Shaping a nanobody against an ABM domain-containing protein

The target was an ABM domain-containing protein from a Dehalococcoidia bacterium, possibly a single domain of it. All structures and effects on binding described here were computed, and none was measured in an experiment.

Target sequence: MPTTLWRLKVAADKQAEFERLTSQLVRDVAENEPESIFEYRRGVEDPLTYVLFLSFDDEQAFQRYSTADYHTGASGQIMECLAEAPVPDELERF

Starting nanobody: QVQLVESGGGLVQAGGSLRLSCAASGLIFSNYVRGWFRQAPGKEREFVAAIWSNGFTYYADSVKGRFTISRDNSKNTQYLQMNSLKPEDTAVYYCAAGPPFGLSRSRSVQYWGQGTQVTVSS

Here is the predicted structure of the unmutated complex.
Amino acid sequence: MPTTLWRLKVAADKQAEFERLTSQLVRDVAENEPESIFEYRRGVEDPLTYVLFLSFDDEQAFQRYSTADYHTGASGQIMECLAEAPVPDELERF
Amino acid sequence: QVQLVESGGGLVQAGGSLRLSCAASGLIFSNYVRGWFRQAPGKEREFVAAIWSNGFTYYADSVKGRFTISRDNSKNTQYLQMNSLKPEDTAVYYCAAGPPFGLSRSRSVQYWGQGTQVTVSS
């Protein structure tokens, strides 16, 4: 099960746009990959810090998501909202 | 369709420097992240560095401060400047491209180069 935690720092003037874009992406992932986990959380102490937890059933599901138009289109716009490079952690089930 | 071709590998003494280049032919989405991976004998291919279209960079801890990734969008080319090389940097280096949140692991890479050998002697 491909599983990644992304840590994101959002530019202060882009927070509303970031939340709009990511909310739509969550809906698109749920529609196209209904067995996946794809969730954002916002930091309580620093509300410009977010995490994305994503997990897909298998490598095929991850590859579909990774290259799908709804993801590649949205991800470029999401990148424009960030203040820093996104930081990934690859995870595995225990 | 899309080809990534590495150059600039070779033999260098520890403490030395090399600059790798990767020229792309064919269409790669402009919002794709460009990156470098490496594979030492008997090990899994590992992430080295990434650069996003907006200029953000991210490095594996083992290369931070020694390696610098860059890209020239007008030439469809990415580079890896490797300084202060160590014998443990010896590997085949692969350039890579993929979706902006895809280069954290080798299996999320959409386009691979053929690889170029870097050998660091002590």
């Amino acid at each position: 099960m491909p599983t990644t935690l992304w840590r994101l720092k959002v530019a202060a003037d882009k927070q509303a746009e970031f939340e709009r874009l990511t909310s739509q992406l969550v809906r698109d992932v749920a529609e196209n990959e209904p067995e996946s986990i794809f969730e954002y959380r916002r930091g309580v102490e620093d509300p410009l810090t977010y995490v994305l937890f994503l997990s897909f059933d298998d490598e095929q599901a991850f590859q579909r998501y990774s290259t799908a138009d709804y993801h590649t289109g949205a991800s470029g716009q999401i990148m424009e909202c960030l203040a820093e490079a996104p930081v990934p952690d690859e995870l595995e089930r225990f | 369709q899309v080809q990534l071709v590495e150059s600039g590998g070779g033999l260098v003494q520890a403490g030395g420097s090399l600059r790798l280049s990767c020229a792309a032919s064919g269409l790669i989405f402009s919002n794709y992240v460009r990156g470098w991976f490496r594979q030492a004998p008997g090990k899994e291919r590992e992430f080295v560095a990434a650069i996003w279209s907006n200029g953000f960079t991210y490095y594996a801890d083992s290369v931070k401060g020694r390696f610098t990734i860059s890209r020239d969008n007008s030439k469809n080319t990415q580079y890896l400047q490797m300084n202060s090389l160590k014998p443990e940097d010896t590997a085949v280096y692969y350039c890579a491209a993929g979706p902006p949140f895809g280069l954290s692991r080798s299996r999320s890479v959409q386009y691979w180069g053929q690889g170029t050998q870097v050998t660091v002697s002590s």

Residues are numbered sequentially along each chain, without an antibody numbering scheme.

The starting nanobody made most of its contacts through CDR3. Its Phe101 sat in a largely hydrophobic patch formed by the target's Trp6, Ser75, Ile78, Met79 and Pro86. Further along the loop, Ser104 hydrogen-bonded to target Glu90, while Arg105 and Arg107 formed salt bridges with target Glu90 and Glu59, respectively. From CDR2, Trp52 and Phe56 covered target Met79 and the loop from Leu82 to Pro86, and from CDR1, Asn31 hydrogen-bonded to the backbone of target Thr72. Each mutant was built on, and compared with, the best design so far, called the parent.

1. The first mutant combined Asn31 to His, Tyr32 to Phe and Gly102 to Tyr, and was predicted to bind more weakly. In the parent, Asn31 bonded to the backbone of target Thr72, Tyr32 grazed the same residue, and Gly102 lay at the edge of target Trp6. The mutant could not be placed reliably on the target, so its contacts could not show which substitution was responsible.

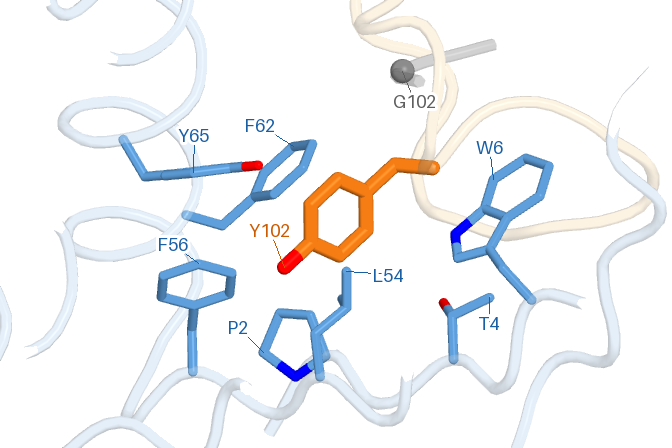
Gly102 to Tyr near target Thr4, Trp6, Phe62 and Tyr65, with the old side chain in gray, the new one in orange and target residues in blue. Here and below, any dashes link polar atoms that lie close in one sampled model; only those that persist from model to model count as bonds in the text.

2. Changing Phe101 to Val also weakened predicted binding. The phenyl ring had reached from Trp6, on a target strand, to Ile78 and Met79 on a helix. Valine is hydrophobic too, but was probably too short to span that gap, although there was no dependable model of the complex to confirm this.

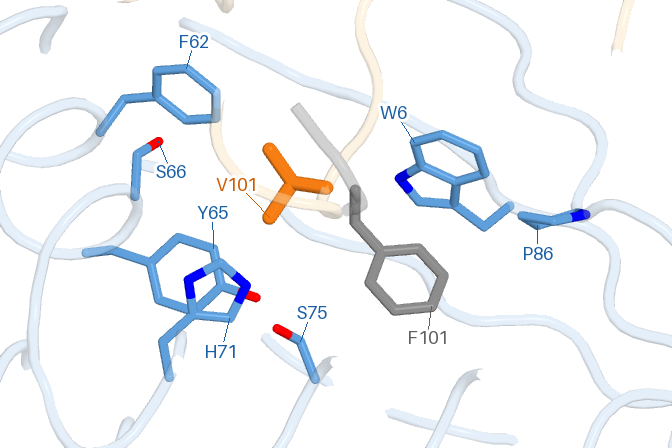
Phe101 to Val, with target Trp6, His71, Ser75 and Pro86.

3. With Arg105 to Ser, the nanobody was predicted to bind more tightly, and this mutant became the parent. Serine gave up the salt bridge to target Glu90 but stayed in contact with it, and the binder's Arg107 gained a contact with target Pro2. The salt bridge may have been worth little, since pairing a long, flexible side chain costs it both motion and hydration.

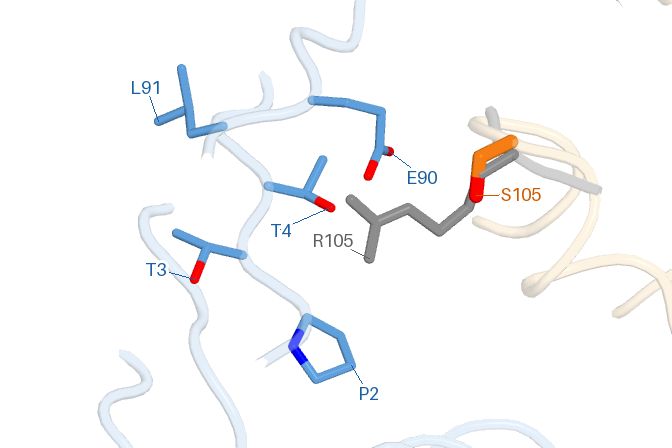
Arg105 to Ser, with target Pro2, Thr4 and Glu90.

4. Next came Ser104 to Gly, which was predicted to bind more weakly. Serine had rested against target Trp6 and Pro88 and hydrogen-bonded to Glu90, whereas glycine only brushed Pro88 and Glu90. Even this small side chain seemed to help hold CDR3 against the target's strands, and glycine may also have loosened the loop.

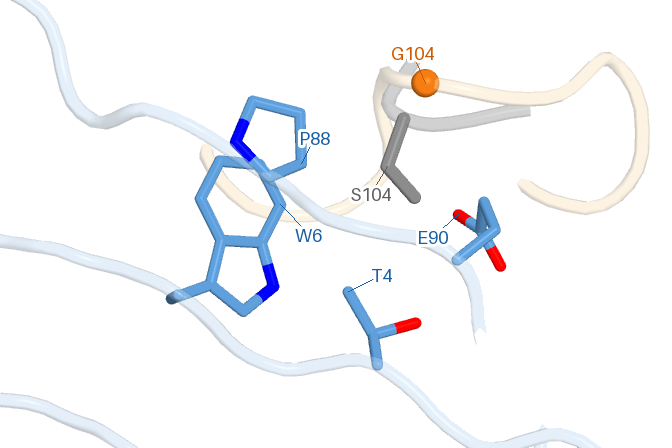
Ser104 to Gly beside target Trp6, Pro88 and Glu90.

5. Predicted binding weakened with Phe101 to Ala. In this parent, the ring was surrounded by target Trp6, Leu8, Ser75, Ile78, Met79, Leu82 and Pro86, while alanine made only glancing contacts. The binder's Trp52, Tyr58 and Ser104 lost contacts too, suggesting that the ring helped seat the wider interface. A new hydrogen bond from binder Asn54 to the backbone of target Met79 was not enough to compensate.

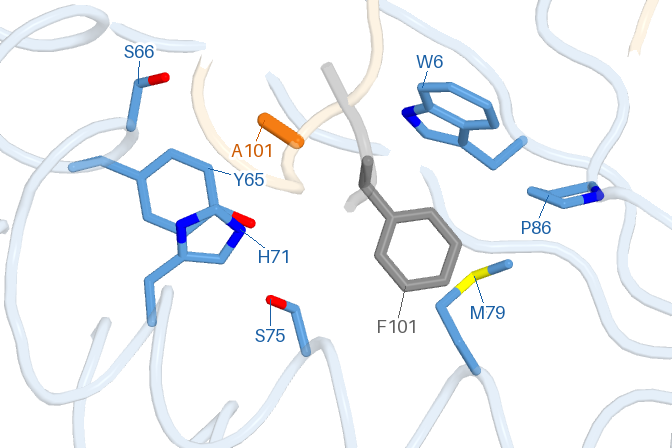
Phe101 to Ala among target Trp6, Ser75, Met79 and Pro86.

6. Trp52 to Tyr left predicted binding about the same, so the parent kept its tryptophan. Both rings lay against target Met79, Ala85 and Pro86, which suggests that either aromatic could cover this nonpolar surface. Elsewhere, the binder's Asn54 and Pro99 gained contacts, while its Phe101 lost touch with target Leu8.

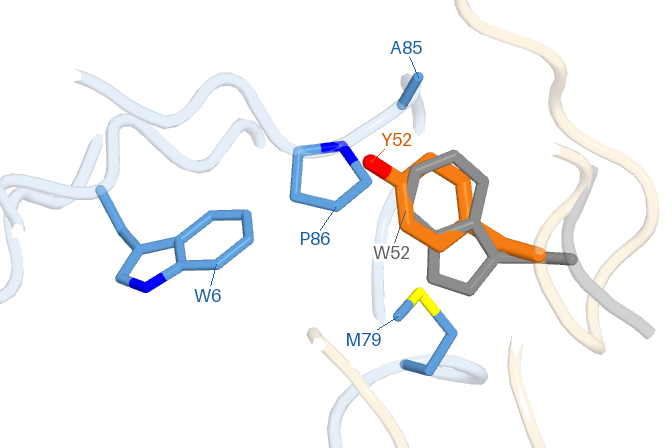
Trp52 to Tyr, with target Met79, Ala85 and Pro86.

7. The Pro99 to Asn mutant was predicted to bind more weakly. Proline had leaned on target Thr72, and asparagine instead met His71 and hydrogen-bonded to the backbone of Ser66. The binder's Arg107 also lost its contact with target Pro2. Proline restricts the backbone, and its hold on the shape of CDR3 may have mattered more than an added hydrogen bond.

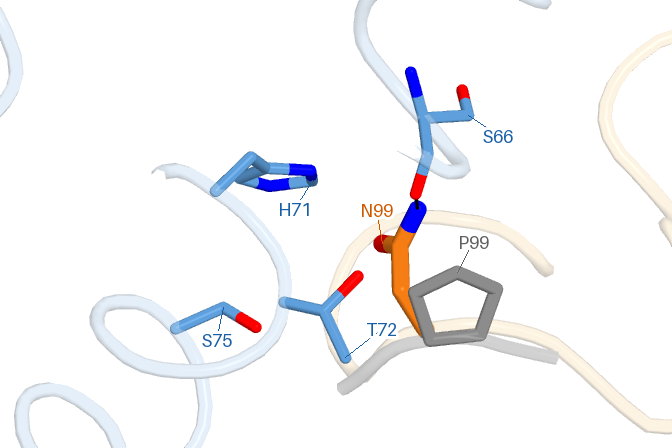
Pro99 to Asn near target Ser66, His71 and Thr72.

8. Ser105 to Lys gave weaker predicted binding. Like serine, lysine touched target Glu90, but it formed no salt bridge, and the neighboring binder residue Ser104 lost contact with target Trp6. Together with the earlier arginine result, this suggested that a small side chain suited the position better than a long, positive one, despite the nearby acid.

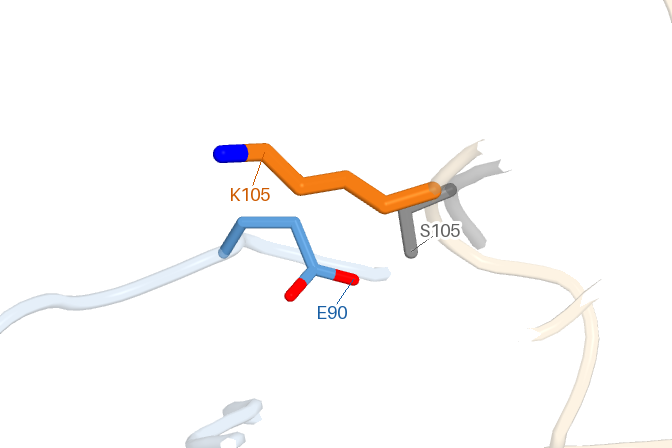
Ser105 to Lys beside target Glu90.

9. The mutant carrying Arg107 to Tyr was predicted to bind more tightly and took over as the parent. Arginine had touched target Pro2 and Glu59, with a backbone hydrogen bond to Gln63 and, by this stage, a salt bridge to Glu90. Tyrosine instead lay against Met1 and Pro2 at the target's N-terminus. Meanwhile, binder Tyr32 gained a hydrogen bond to the backbone of target Ser66, and binder Pro99 reached target Phe62. The benefit may have come from the ring itself or from this broader resettling.

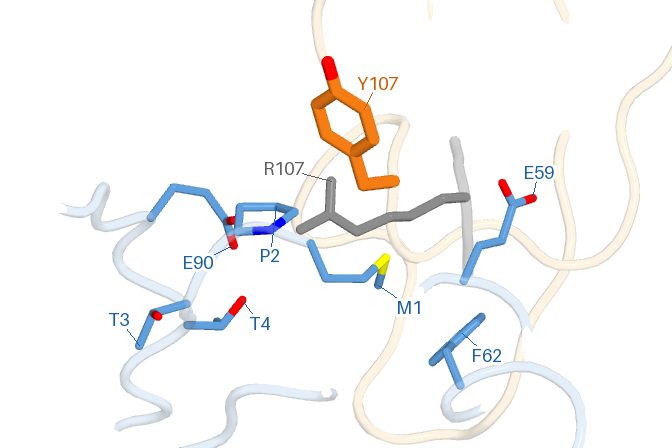
Arg107 to Tyr, with target Met1, Pro2, Glu59 and Glu90.

10. Made together, Phe101 to Asp, Gly102 to Ala and Tyr107 to Phe produced a mutant predicted to bind far more weakly. No trustworthy binding arrangement emerged. Phe101 had been lodged among hydrophobic target residues including Trp6, Leu8, Leu52 and Ile78, where burying a negative charge should be costly. That made aspartate the likeliest cause, though its effect could not be separated from the other substitutions.

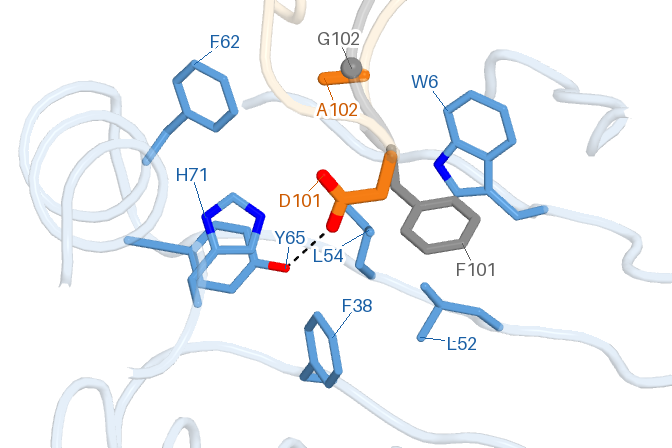
Phe101 to Asp and Gly102 to Ala, with target Trp6, Leu52, Phe62 and Tyr65.

11. Phe56 to Trp, Ser104 to His and Gln110 to Asp together caused a large drop in predicted binding. Tryptophan covered more of the target, adding Met79 and Pro86. Histidine kept serine's hydrogen bond to target Thr4 but lost the one to Glu90, and position 110 stayed on the fringe near target Thr67. The binder's Trp52 and Tyr58 lost contact with target Trp6 and Val87, respectively. The bulkier residues may have disturbed the fit, but no single substitution could be blamed.

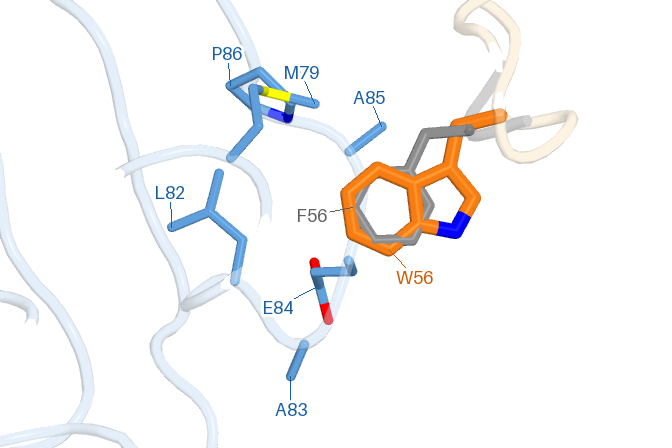
Phe56 to Trp, with target Met79 and the stretch from Leu82 to Pro86.

12. Predicted binding was essentially unchanged by Phe29 to Ile, which was not carried forward. This CDR1 phenylalanine had touched target Thr67 and Thr72, and isoleucine retained only Thr72. The ring's extra reach across these polar helical residues apparently added little.

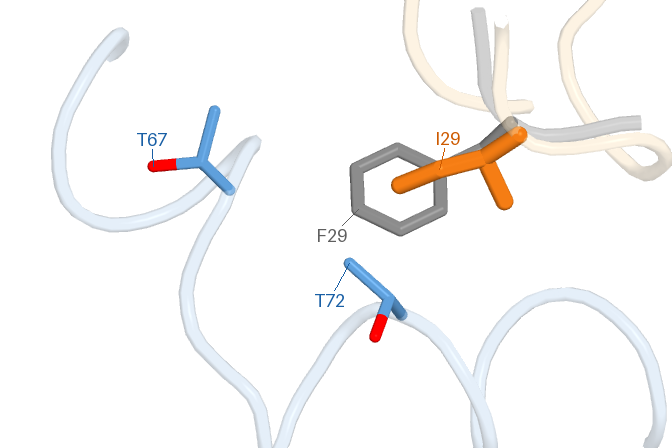
Phe29 to Ile near target Thr67 and Thr72.

13. Tyr58 to Arg tightened predicted binding and was kept in the parent. The CDR2 tyrosine had rested on target Val87 and Pro88, while arginine touched only Pro88, so the contacts did not explain the gain. Longer-range attraction to this acidic target is one possibility, but no salt bridge appeared at this position.

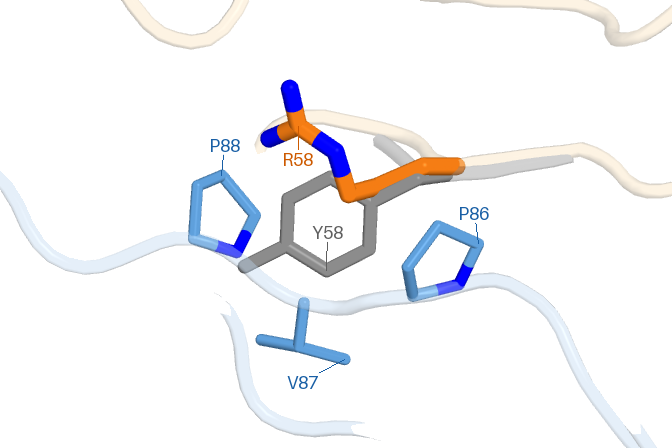
Tyr58 to Arg beside target Pro86, Val87 and Pro88.

14. Phe101 to Ala was tried again on the updated parent, and the mutant was predicted to bind far more weakly. Phenylalanine had contacted target Trp6, Leu8, Leu52, Ile78, Met79 and Pro86, with a backbone hydrogen bond to Trp6. Alanine merely skimmed Trp6 and His71. The binder's Phe29 and Asn31 also lost contacts, although its Phe56 and Tyr107 gained some. The improvements elsewhere had evidently not made the ring dispensable.

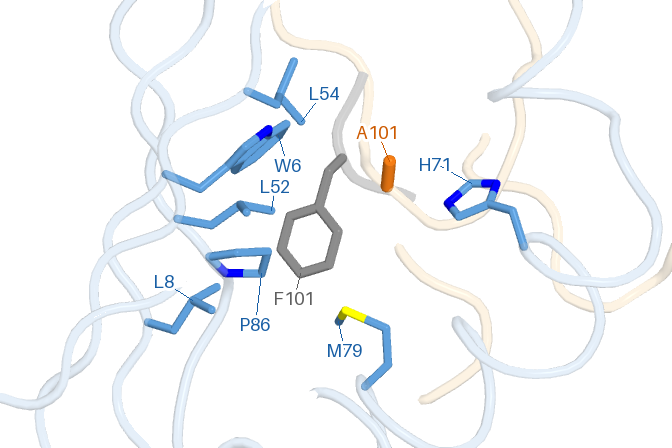
Phe101 to Ala, with target Trp6, Leu8, Leu52 and Met79.

15. A mutant with Phe29 to Arg, Asn31 to Asp and Gly102 to Asn was predicted to bind more tightly, and all three substitutions passed into the parent. Arg29 hydrogen-bonded to the backbone of target Thr72, while Asp31 gave up asparagine's bonds to Thr72 and Ser75 but stayed against Gly76. Asn102 added a hydrogen bond to target Ser66, where glycine had offered no side chain. Other contacts shifted as well, with binder Phe56 reaching target Met79 and binder Tyr32 losing its bond to target Ser66. The new polar pairings plausibly suited this helical surface, but the credit belonged to the set.

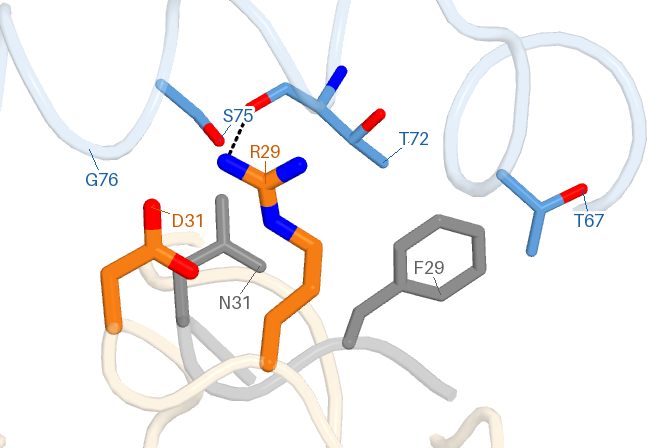
Asn31 to Asp and Phe29 to Arg, with target Thr67, Thr72, Ser75 and Gly76.

16. Combining Asn102 to Thr, Ser105 to Phe and Tyr107 to Arg made predicted binding much weaker. Threonine lost the hydrogen bond to target Ser66, and phenylalanine put a nonpolar ring against the charged Glu90. In this parent, Tyr107 had contacted target Pro2, Glu59 and Phe62 and hydrogen-bonded to Thr4 and Glu90. Arginine exchanged those interactions for salt bridges to Glu59 and Glu90. The binder's Arg29 and Asp31 lost their contacts too. Whichever substitution mattered most, the new salt bridges did not offset the losses.

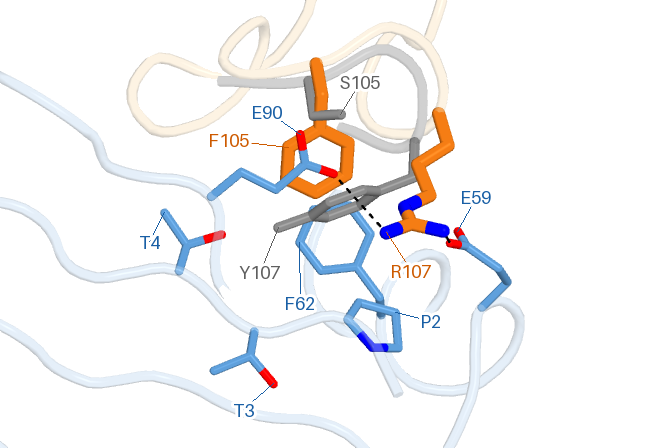
Tyr107 to Arg and Ser105 to Phe, with target Thr4, Glu59, Phe62 and Glu90.

17. Ser108 to Ala made no appreciable difference to predicted binding, and the parent stayed as it was. Both small residues sat against target Phe62, so the serine hydroxyl seemed to contribute little.

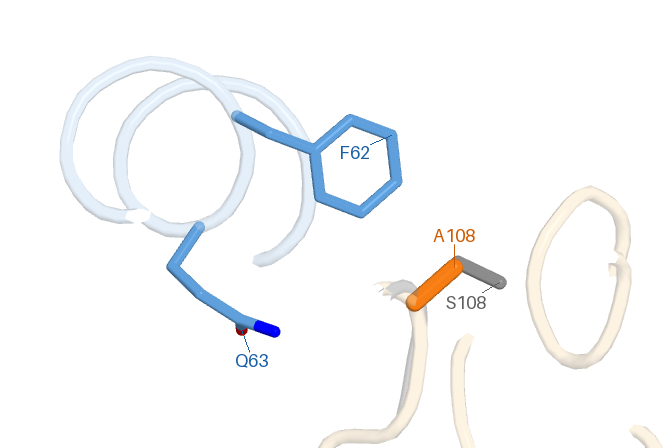
Ser108 to Ala beside target Phe62 and Gln63.

The best design was mutant 15, which was predicted to bind far more tightly than the starting nanobody and had a confidently modelled interface. It carried Phe29 to Arg, Asn31 to Asp, Tyr58 to Arg, Gly102 to Asn, Arg105 to Ser and Arg107 to Tyr.

Final nanobody: QVQLVESGGGLVQAGGSLRLSCAASGLIRSDYVRGWFRQAPGKEREFVAAIWSNGFTRYADSVKGRFTISRDNSKNTQYLQMNSLKPEDTAVYYCAAGPPFNLSSSYSVQYWGQGTQVTVSS

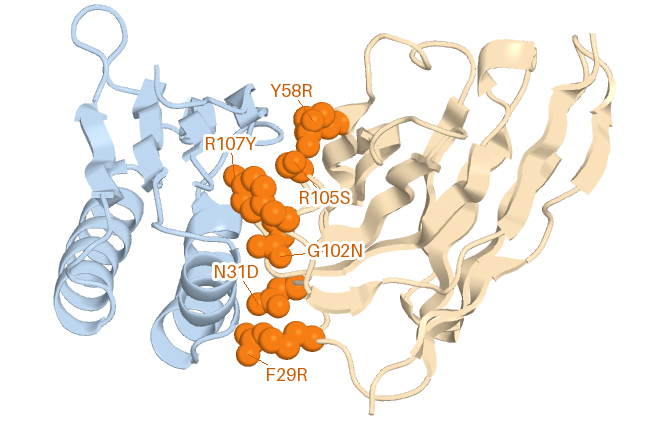
The final complex, with the target in pale blue, the nanobody in pale orange and the side chains that differ from the start as orange spheres.

Above all, the predictions favored phenylalanine at binder position 101, filling the hydrophobic patch around target Trp6, Leu8, Ile78 and Pro86. Beside it, aromatic residues at 52 and 56 covered target Met79 and the following loop, with Trp and Tyr serving about equally at 52. The rest of CDR3 did best with proline at 99, serines at 104 and 105 next to target Glu90, and tyrosine at 107, which offered both a ring and hydrogen bonds. Arginine was favored at 58 for unclear reasons, and Arg29, Asp31 and Asn102 were favored as a group along the target's helices. Position 29 also tolerated isoleucine in place of phenylalanine, and 108 accepted alanine.

The predictions argued against shrinking the side chain at 101, removing it at 104, exchanging Pro99 for asparagine or placing a long, positive residue at 105. A charge at 101 also looked unfavorable, though it was tried only in combination. Salt bridges to target Glu59 and Glu90 were a poor guide to predicted affinity, which was best served by a filled hydrophobic patch with well-fitted hydrogen bonds around it.